Replacements at the interface of a minibinder and a cupin domain protein

The target is a cupin domain-containing protein from Bacteria.

Target sequence: MSDLPATTGDGWAASSLDELGEGPGFRKIRQAIEVEQMGVNAIVLPGRYQTGFHWHDEQEEVYFVHQGSIFFEFGDGSEISVGAGGVVRVDAQTRRRIRNEQSEEAVVVVFGAKGGYVGRDGRMAEEAADGGGAPGARAGGPLAD

Starting binder sequence: GRRRKLTFYVDEDITEEQKEESKEYLKRELKGYPAYLQFAEDIIDNANDPDFEDWLMEFFLDD

The structures and the verdicts on binding below are all computed: they reflect how good an interface is predicted to be, and no experiment stands behind them.

Outcome of A35Q+F60A: predicted to leave the complex with the target about as stable as before, so the starting design stayed the incumbent. Binder residue 35 sits on the second helix, where alanine only grazed the target's P24 and P46; glutamine packed against P24. At the other end, on the second strand, F60 had lain against the target's Q50, and alanine kept only a slight touch on R48. A small gain and a small loss may have offset each other.

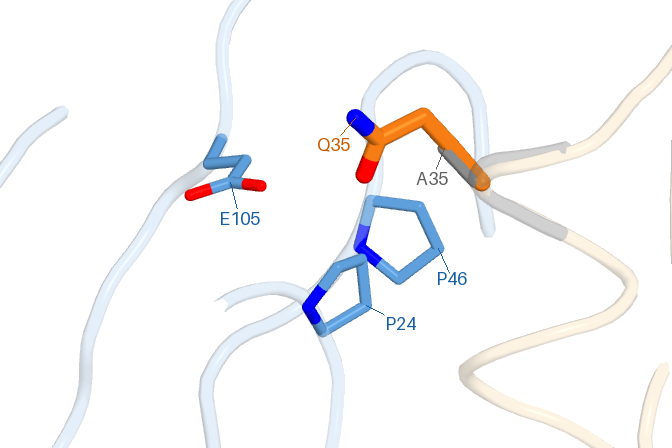
Close-up of A35Q, with the old side chain in gray, the new one in orange and the target's P24, P46 and E105 in blue. Throughout, dashed lines are the polar contacts of just the one model drawn; some don't hold up in repeat predictions, and the text doesn't count them.

Effect on affinity, D42N+E58H: predicted to be beneficial, and the pair was carried forward as the new incumbent. On the second helix, the side chain of N42 did what D42 had done, packing on the target's G25 and hydrogen bonding to the backbone of F26. On the second strand, E58 had used its side chain to hydrogen bond to the target's Q50; H58 packed on Q50 instead, and the backbone pairing with that residue stayed. Neither position seems to need its negative charge, though the pair does not show which replacement helped.

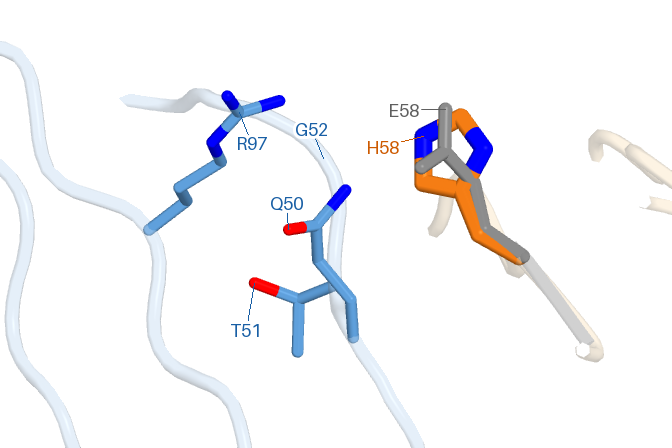
Close-up of E58H, with the target's Q50, T51, G52 and R97.

Introduced into the binder, L56A+F60Y gives an affinity that is predicted to be compromised, so the incumbent stayed. L56, on the second strand, had packed on the target's G52 and paired with it backbone to backbone. A56 barely touched G52 and Y49, and the pairing was gone. Y60 gained a hydrogen bond to Q50 but lost the packing of F60 on R48, Y49 and Q50. Nearby, H58 lost its contacts with Q50, and M57 its packing on Y49. The small alanine probably held the strand edge less well, but F60Y may share the blame.

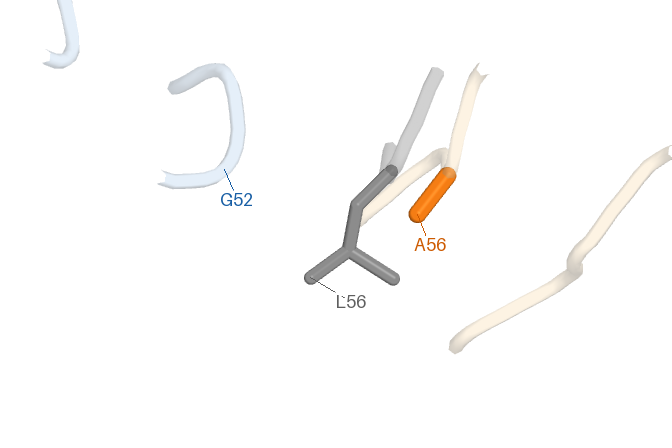
Close-up of L56A, with the target's G52.

Outcome of D49L+E53V: predicted to destabilize the complex with the target badly; the incumbent stayed. Both residues lie in the binder's loop. D49 had formed a salt bridge with the target's K28 and a hydrogen bond to Q31, while E53 had hydrogen bonded to H54. L49 packed on F26 instead, V53 found no lasting partner, and the binder's modelled position shifted. The likely reason is that uncharged side chains cannot replace an acid facing a lysine.

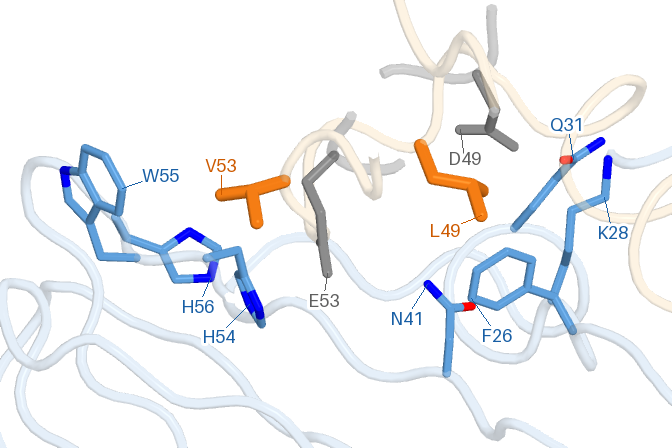
Close-up of D49L and E53V, with the target's F26, K28, Q31, N41, H54, W55 and H56.

Effect on affinity, F39V+D49Y: predicted to be strongly detrimental, and the incumbent stayed. F39, on the second helix, had packed against six target residues: P24, G25, I43, L45, P46 and Y49. D49 had its salt bridge with K28. The prediction did not settle on a placement for this variant, so there are no new contacts to read. A fair inference is that valine fills less space than phenylalanine and tyrosine brings no charge for K28, but the two effects cannot be separated.

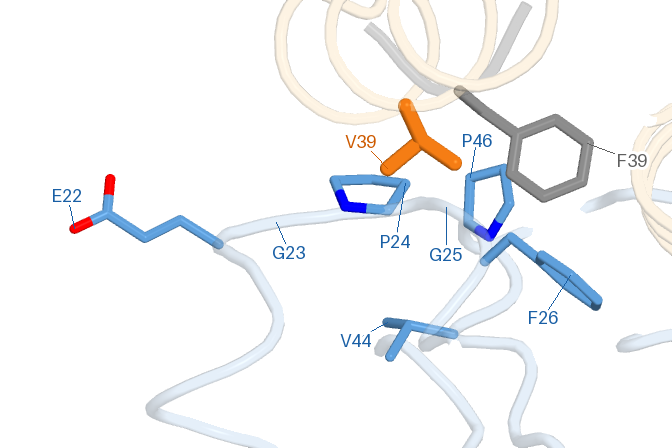
F39V laid onto the earlier design's pose, with the target's E22, G23, P24, G25, F26, V44 and P46.

Introduced into the binder, N42V+L56T gives an affinity that is predicted to be severely compromised; the incumbent stayed. N42 had bonded through its side chain to the backbone of the target's F26, and L56 had packed on G52. Again no dependable placement emerged. Valine has no polar group with which to make N42's hydrogen bond, which may be the larger problem, but L56T came with it.

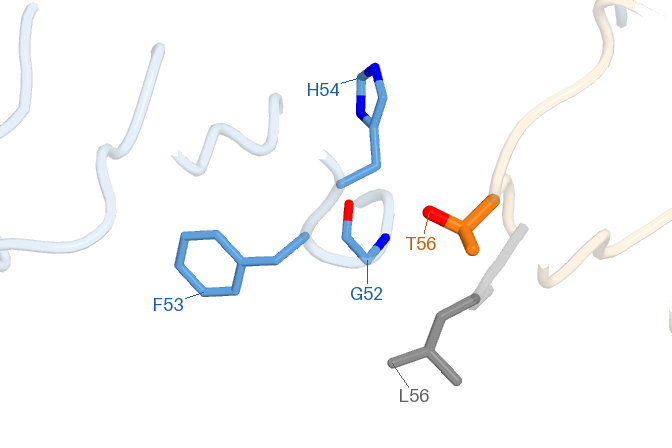
Close-up of L56T, with the target's G52, F53 and H54.

Outcome of I43V+W55F: predicted to stabilize the complex with the target, and both replacements were carried forward in a new incumbent. The binder's I43, on the second helix, had no steady contact in the previous incumbent, whereas V43 packed on the target's F26. On the second strand, W55 had packed on the target's own I43 and on T51; F55 moved its contact to F26. Two smaller hydrophobic side chains perhaps fitted together better around F26, though neither was tested alone.

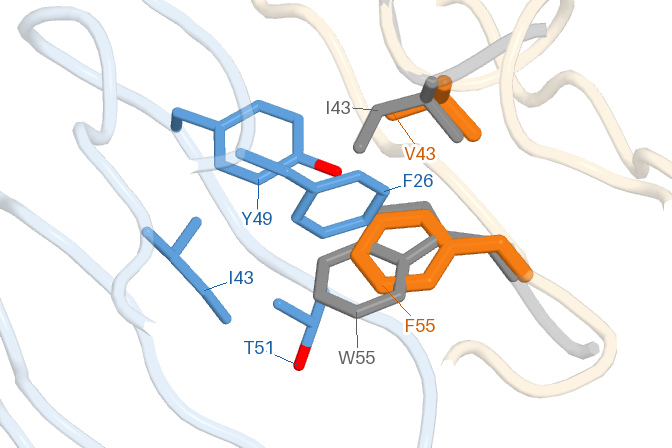
Close-up of W55F and I43V, with the target's F26, I43, Y49 and T51.

Effect on affinity, N42V+L56F: predicted to be strongly detrimental, so the incumbent stayed. This put valine at 42 once more, now beside a large aromatic at 56 where threonine had been before. The prediction again gave no reliable placement. Since N42V is common to both failed pairs, the lost polar side chain is a reasonable suspect, but it was never tried by itself.

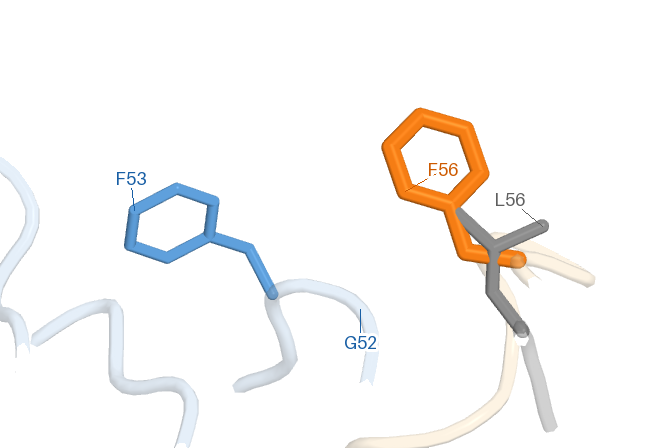
L56F laid onto the earlier design's pose, with the target's G52 and F53.

Introduced into the binder, F39L+D51I gives an affinity that is predicted to be severely compromised; the incumbent stayed. L39 kept its packing on the target's P24, P46 and Y49 but lost G25, I43 and L45. In the loop, D51 had packed on R30, formed a salt bridge with it and hydrogen bonded to N41; I51 only brushed N41. Binder residues N46, D49 and F52 each lost a contact too. Isoleucine carries no charge to answer R30, which probably contributed alongside the poorer fit at 39.

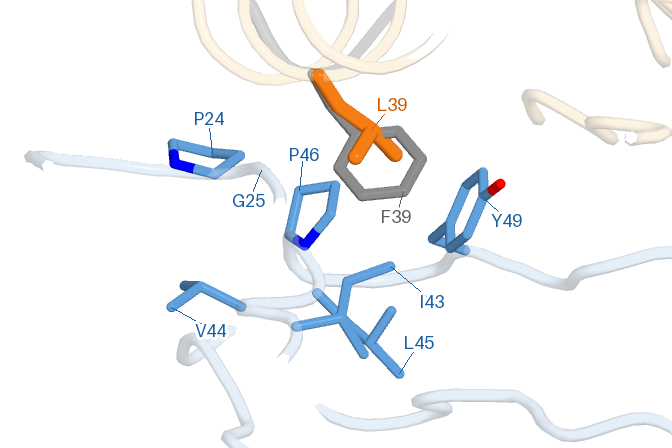
Close-up of F39L, with the target's P24, G25, I43, V44, L45, P46 and Y49.

Outcome of V43M+D51W+E53Y+F55K: predicted to destabilize the complex with the target badly, and the incumbent stayed. M43 still packed on F26 and added G25. W51 gave up the salt bridge with R30 and lay against the target's G39, Y53 barely reached H54, and K55 lost the contact F55 had made with F26. Losing the acid opposite R30 is a likely cost, but four replacements at once leave the shares unknown.

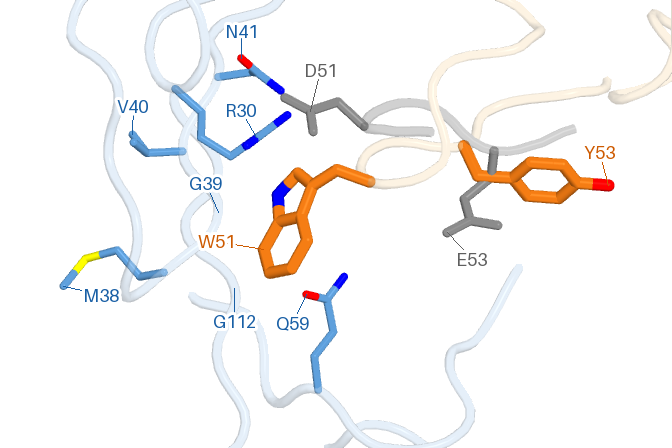
Close-up of D51W and E53Y, with the target's R30, M38, G39, V40, N41, Q59 and G112.

Effect on affinity, Q38I+V43R: predicted to be strongly detrimental; the incumbent stayed. Q38, on the second helix, had hydrogen bonded through its side chain to the backbone of the target's E22 and packed on P24. V43 had packed on F26. No trustworthy placement was predicted for the variant. Isoleucine cannot make glutamine's hydrogen bond, and arginine puts a charge where a small hydrophobic side chain had been; either could be responsible.

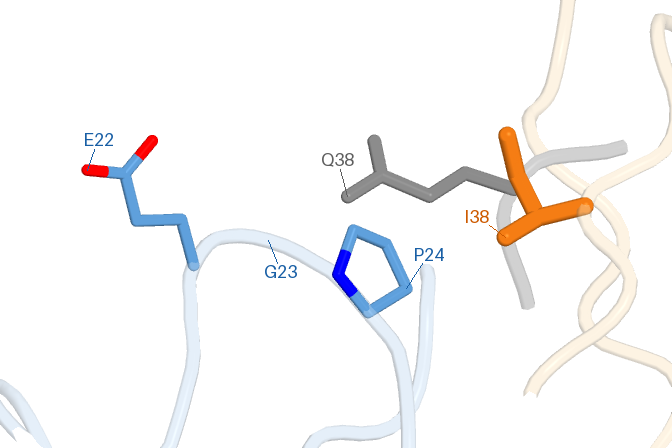
Q38I laid onto the earlier design's pose, with the target's E22, G23 and P24.

Introduced into the binder, Y36K+F60L gives an affinity that is predicted to be conserved, so the incumbent stayed. On the second helix, K36 kept the packing of Y36 on the target's P46 and R48, and its side chain bonded to the backbone of G47 rather than of R48. L60 swapped packing on Y49 and Q50 for packing on R48 and a backbone pairing with it. Contacts were exchanged more than lost, which fits the small change.

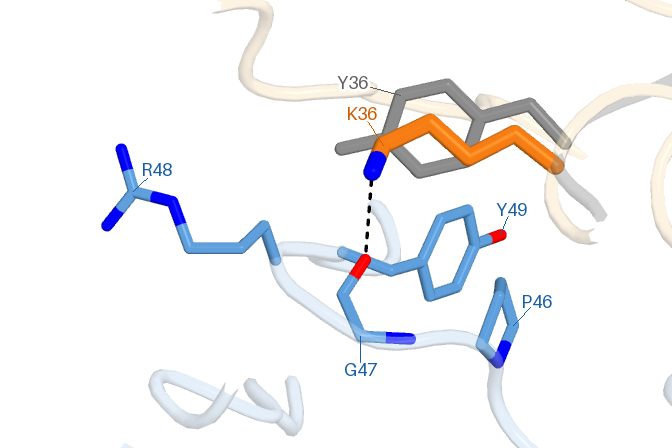
Close-up of Y36K, with the target's P46, G47, R48 and Y49.

Outcome of F52Y+M57S: predicted to leave the complex with the target about the same, and the incumbent stayed. Y52, in the loop, kept the packing of F52 on F26, K28 and N41 and added a hydrogen bond to N41. S57, on the second strand, still packed on Y49 and gained a hydrogen bond to it. The contacts alone would suggest a gain, and they do not explain why none was predicted.

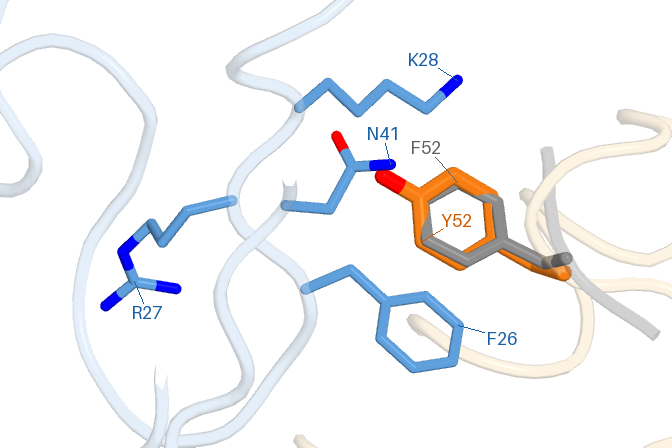
Close-up of F52Y, with the target's F26, R27, K28 and N41.

Effect on affinity, N46E+D51N: predicted to be strongly detrimental, so the incumbent stayed. N46, on the second helix, had packed on F26 and K28 and hydrogen bonded to K28. D51 had held R30 by charge. The variant's placement could not be predicted with confidence. Asparagine at 51 is close to aspartate in size but neutral, so the missing charge is a plausible cause; N46E cannot be cleared.

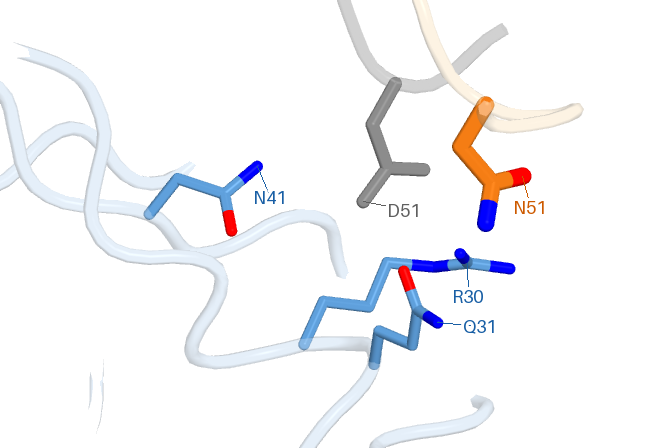
Close-up of D51N, with the target's R30, Q31 and N41.

Introduced into the binder, F39S+E53T gives an affinity that is predicted to be compromised; the incumbent stayed. S39 touched only P46 of the six residues F39 had packed on. T53 gained packing and a hydrogen bond with H54, and Y36 and Q38 picked up new contacts, while F55 lost F26. A small polar side chain probably leaves the hydrophobic patch around 39 poorly filled, and the gains elsewhere did not make up for it.

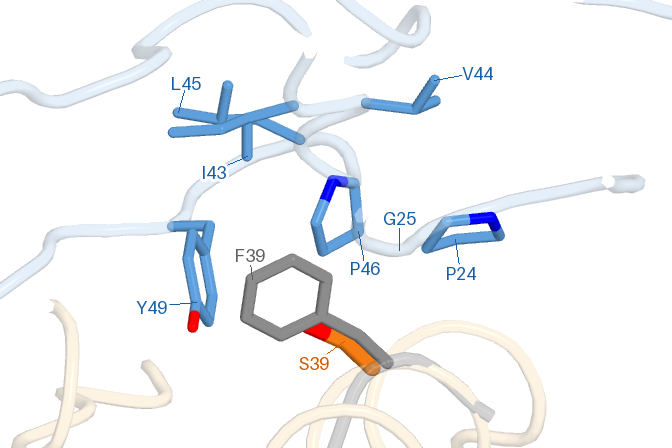
Close-up of F39S, with the target's P24, G25, I43, V44, L45, P46 and Y49.

Outcome of A35W+F60W: predicted to destabilize the complex with the target, and the incumbent stayed. Despite its size, W35 touched P24 and P46 no more than alanine had. W60 moved from Y49 and Q50 to R48, and Y36 lost its own packing on R48. The bulk at 60 may have crowded Y36 out, though the pair does not isolate it.

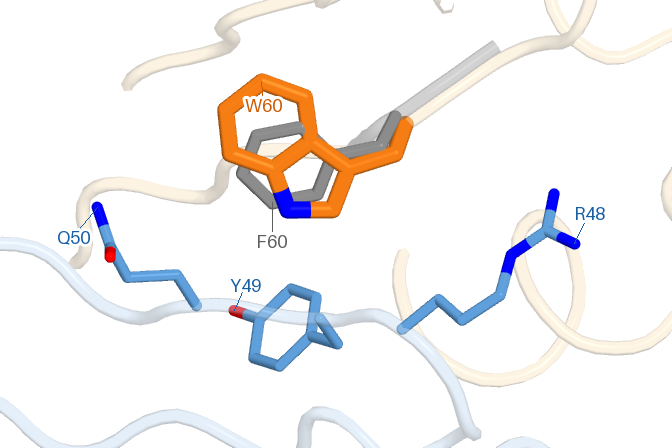
Close-up of F60W, with the target's R48, Y49 and Q50.

Effect on affinity, A35R+F55Q+L56E+D62E: predicted to be beneficial, and all four were carried forward in a new incumbent. R35 packed on P24 and formed a salt bridge with the target's E105. Q55 still packed on F26, and E56 kept both the packing on G52 and the backbone pairing with it. Residue 62 had no steady contact before or after. Elsewhere, D51 gained a hydrogen bond to Q31 and H58 gained packing on T51. The new pairing of opposite charges at 35 is the clearest candidate for the gain, but the four were not separated.

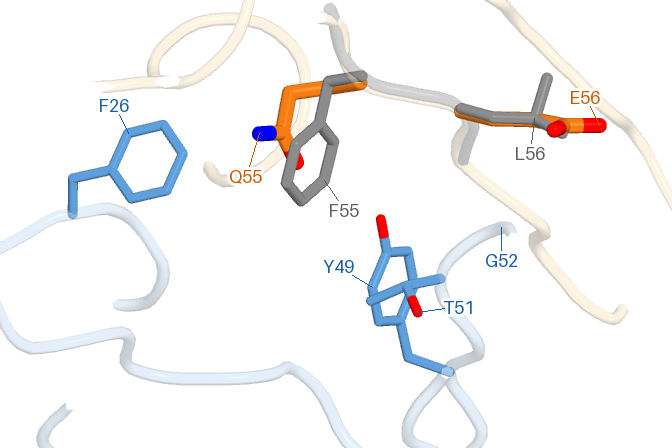
Close-up of L56E and F55Q, with the target's F26, Y49, T51 and G52.

That last incumbent is the overall best, predicted to be far better than the starting design. It differs from the start by A35R, D42N, I43V, W55Q, L56E, E58H and D62E.

Final binder sequence: GRRRKLTFYVDEDITEEQKEESKEYLKRELKGYPRYLQFAENVIDNANDPDFEDQEMHFFLED

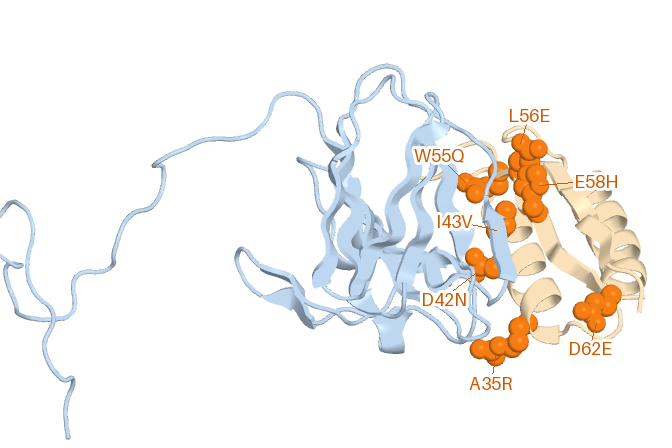
The whole final complex, target in pale blue and binder in pale orange, with the side chains that differ from the start as orange spheres.

What do the predictions favor against this target? First, a phenylalanine at 39, set into the patch formed by P24, G25, I43, L45, P46 and Y49. Valine, leucine and serine there all belonged to weaker variants, each with a companion replacement. Around it, the helix is favored with side chains that can hydrogen bond to the target's backbone: glutamine at 38, and asparagine or aspartate at 42. Isoleucine at 38 and valine at 42 appeared only in variants that fared far worse.

Second, the loop should present acids to the target's basic residues, D49 to K28 and D51 to R30. Every neutral replacement at either place came with a large predicted loss, though always in company. E53 is best kept, with less certainty, because its contact with H54 came and went.

Third, F26 favors modest neighbors: valine at 43, and phenylalanine or glutamine at 55. Lysine at 55 lost the contact, and methionine or arginine at 43 came only in much weaker variants. At 56, glutamate kept the strand pairing with G52 and alanine did not; threonine and phenylalanine were tried only beside N42V, so they remain unjudged. Histidine at 58 suits Q50.

Finally, arginine at 35 can reach E105, while glutamine there changed little and tryptophan added no contact. Positions 36, 52 and 57 tolerated the one replacement each received. Position 60 accepted alanine or leucine, but tyrosine and tryptophan came in weaker pairs. The things to avoid are neutral side chains opposite K28 and R30, hydrophobic ones where the helix bonds to the target's backbone, and a poorly filled patch around 39.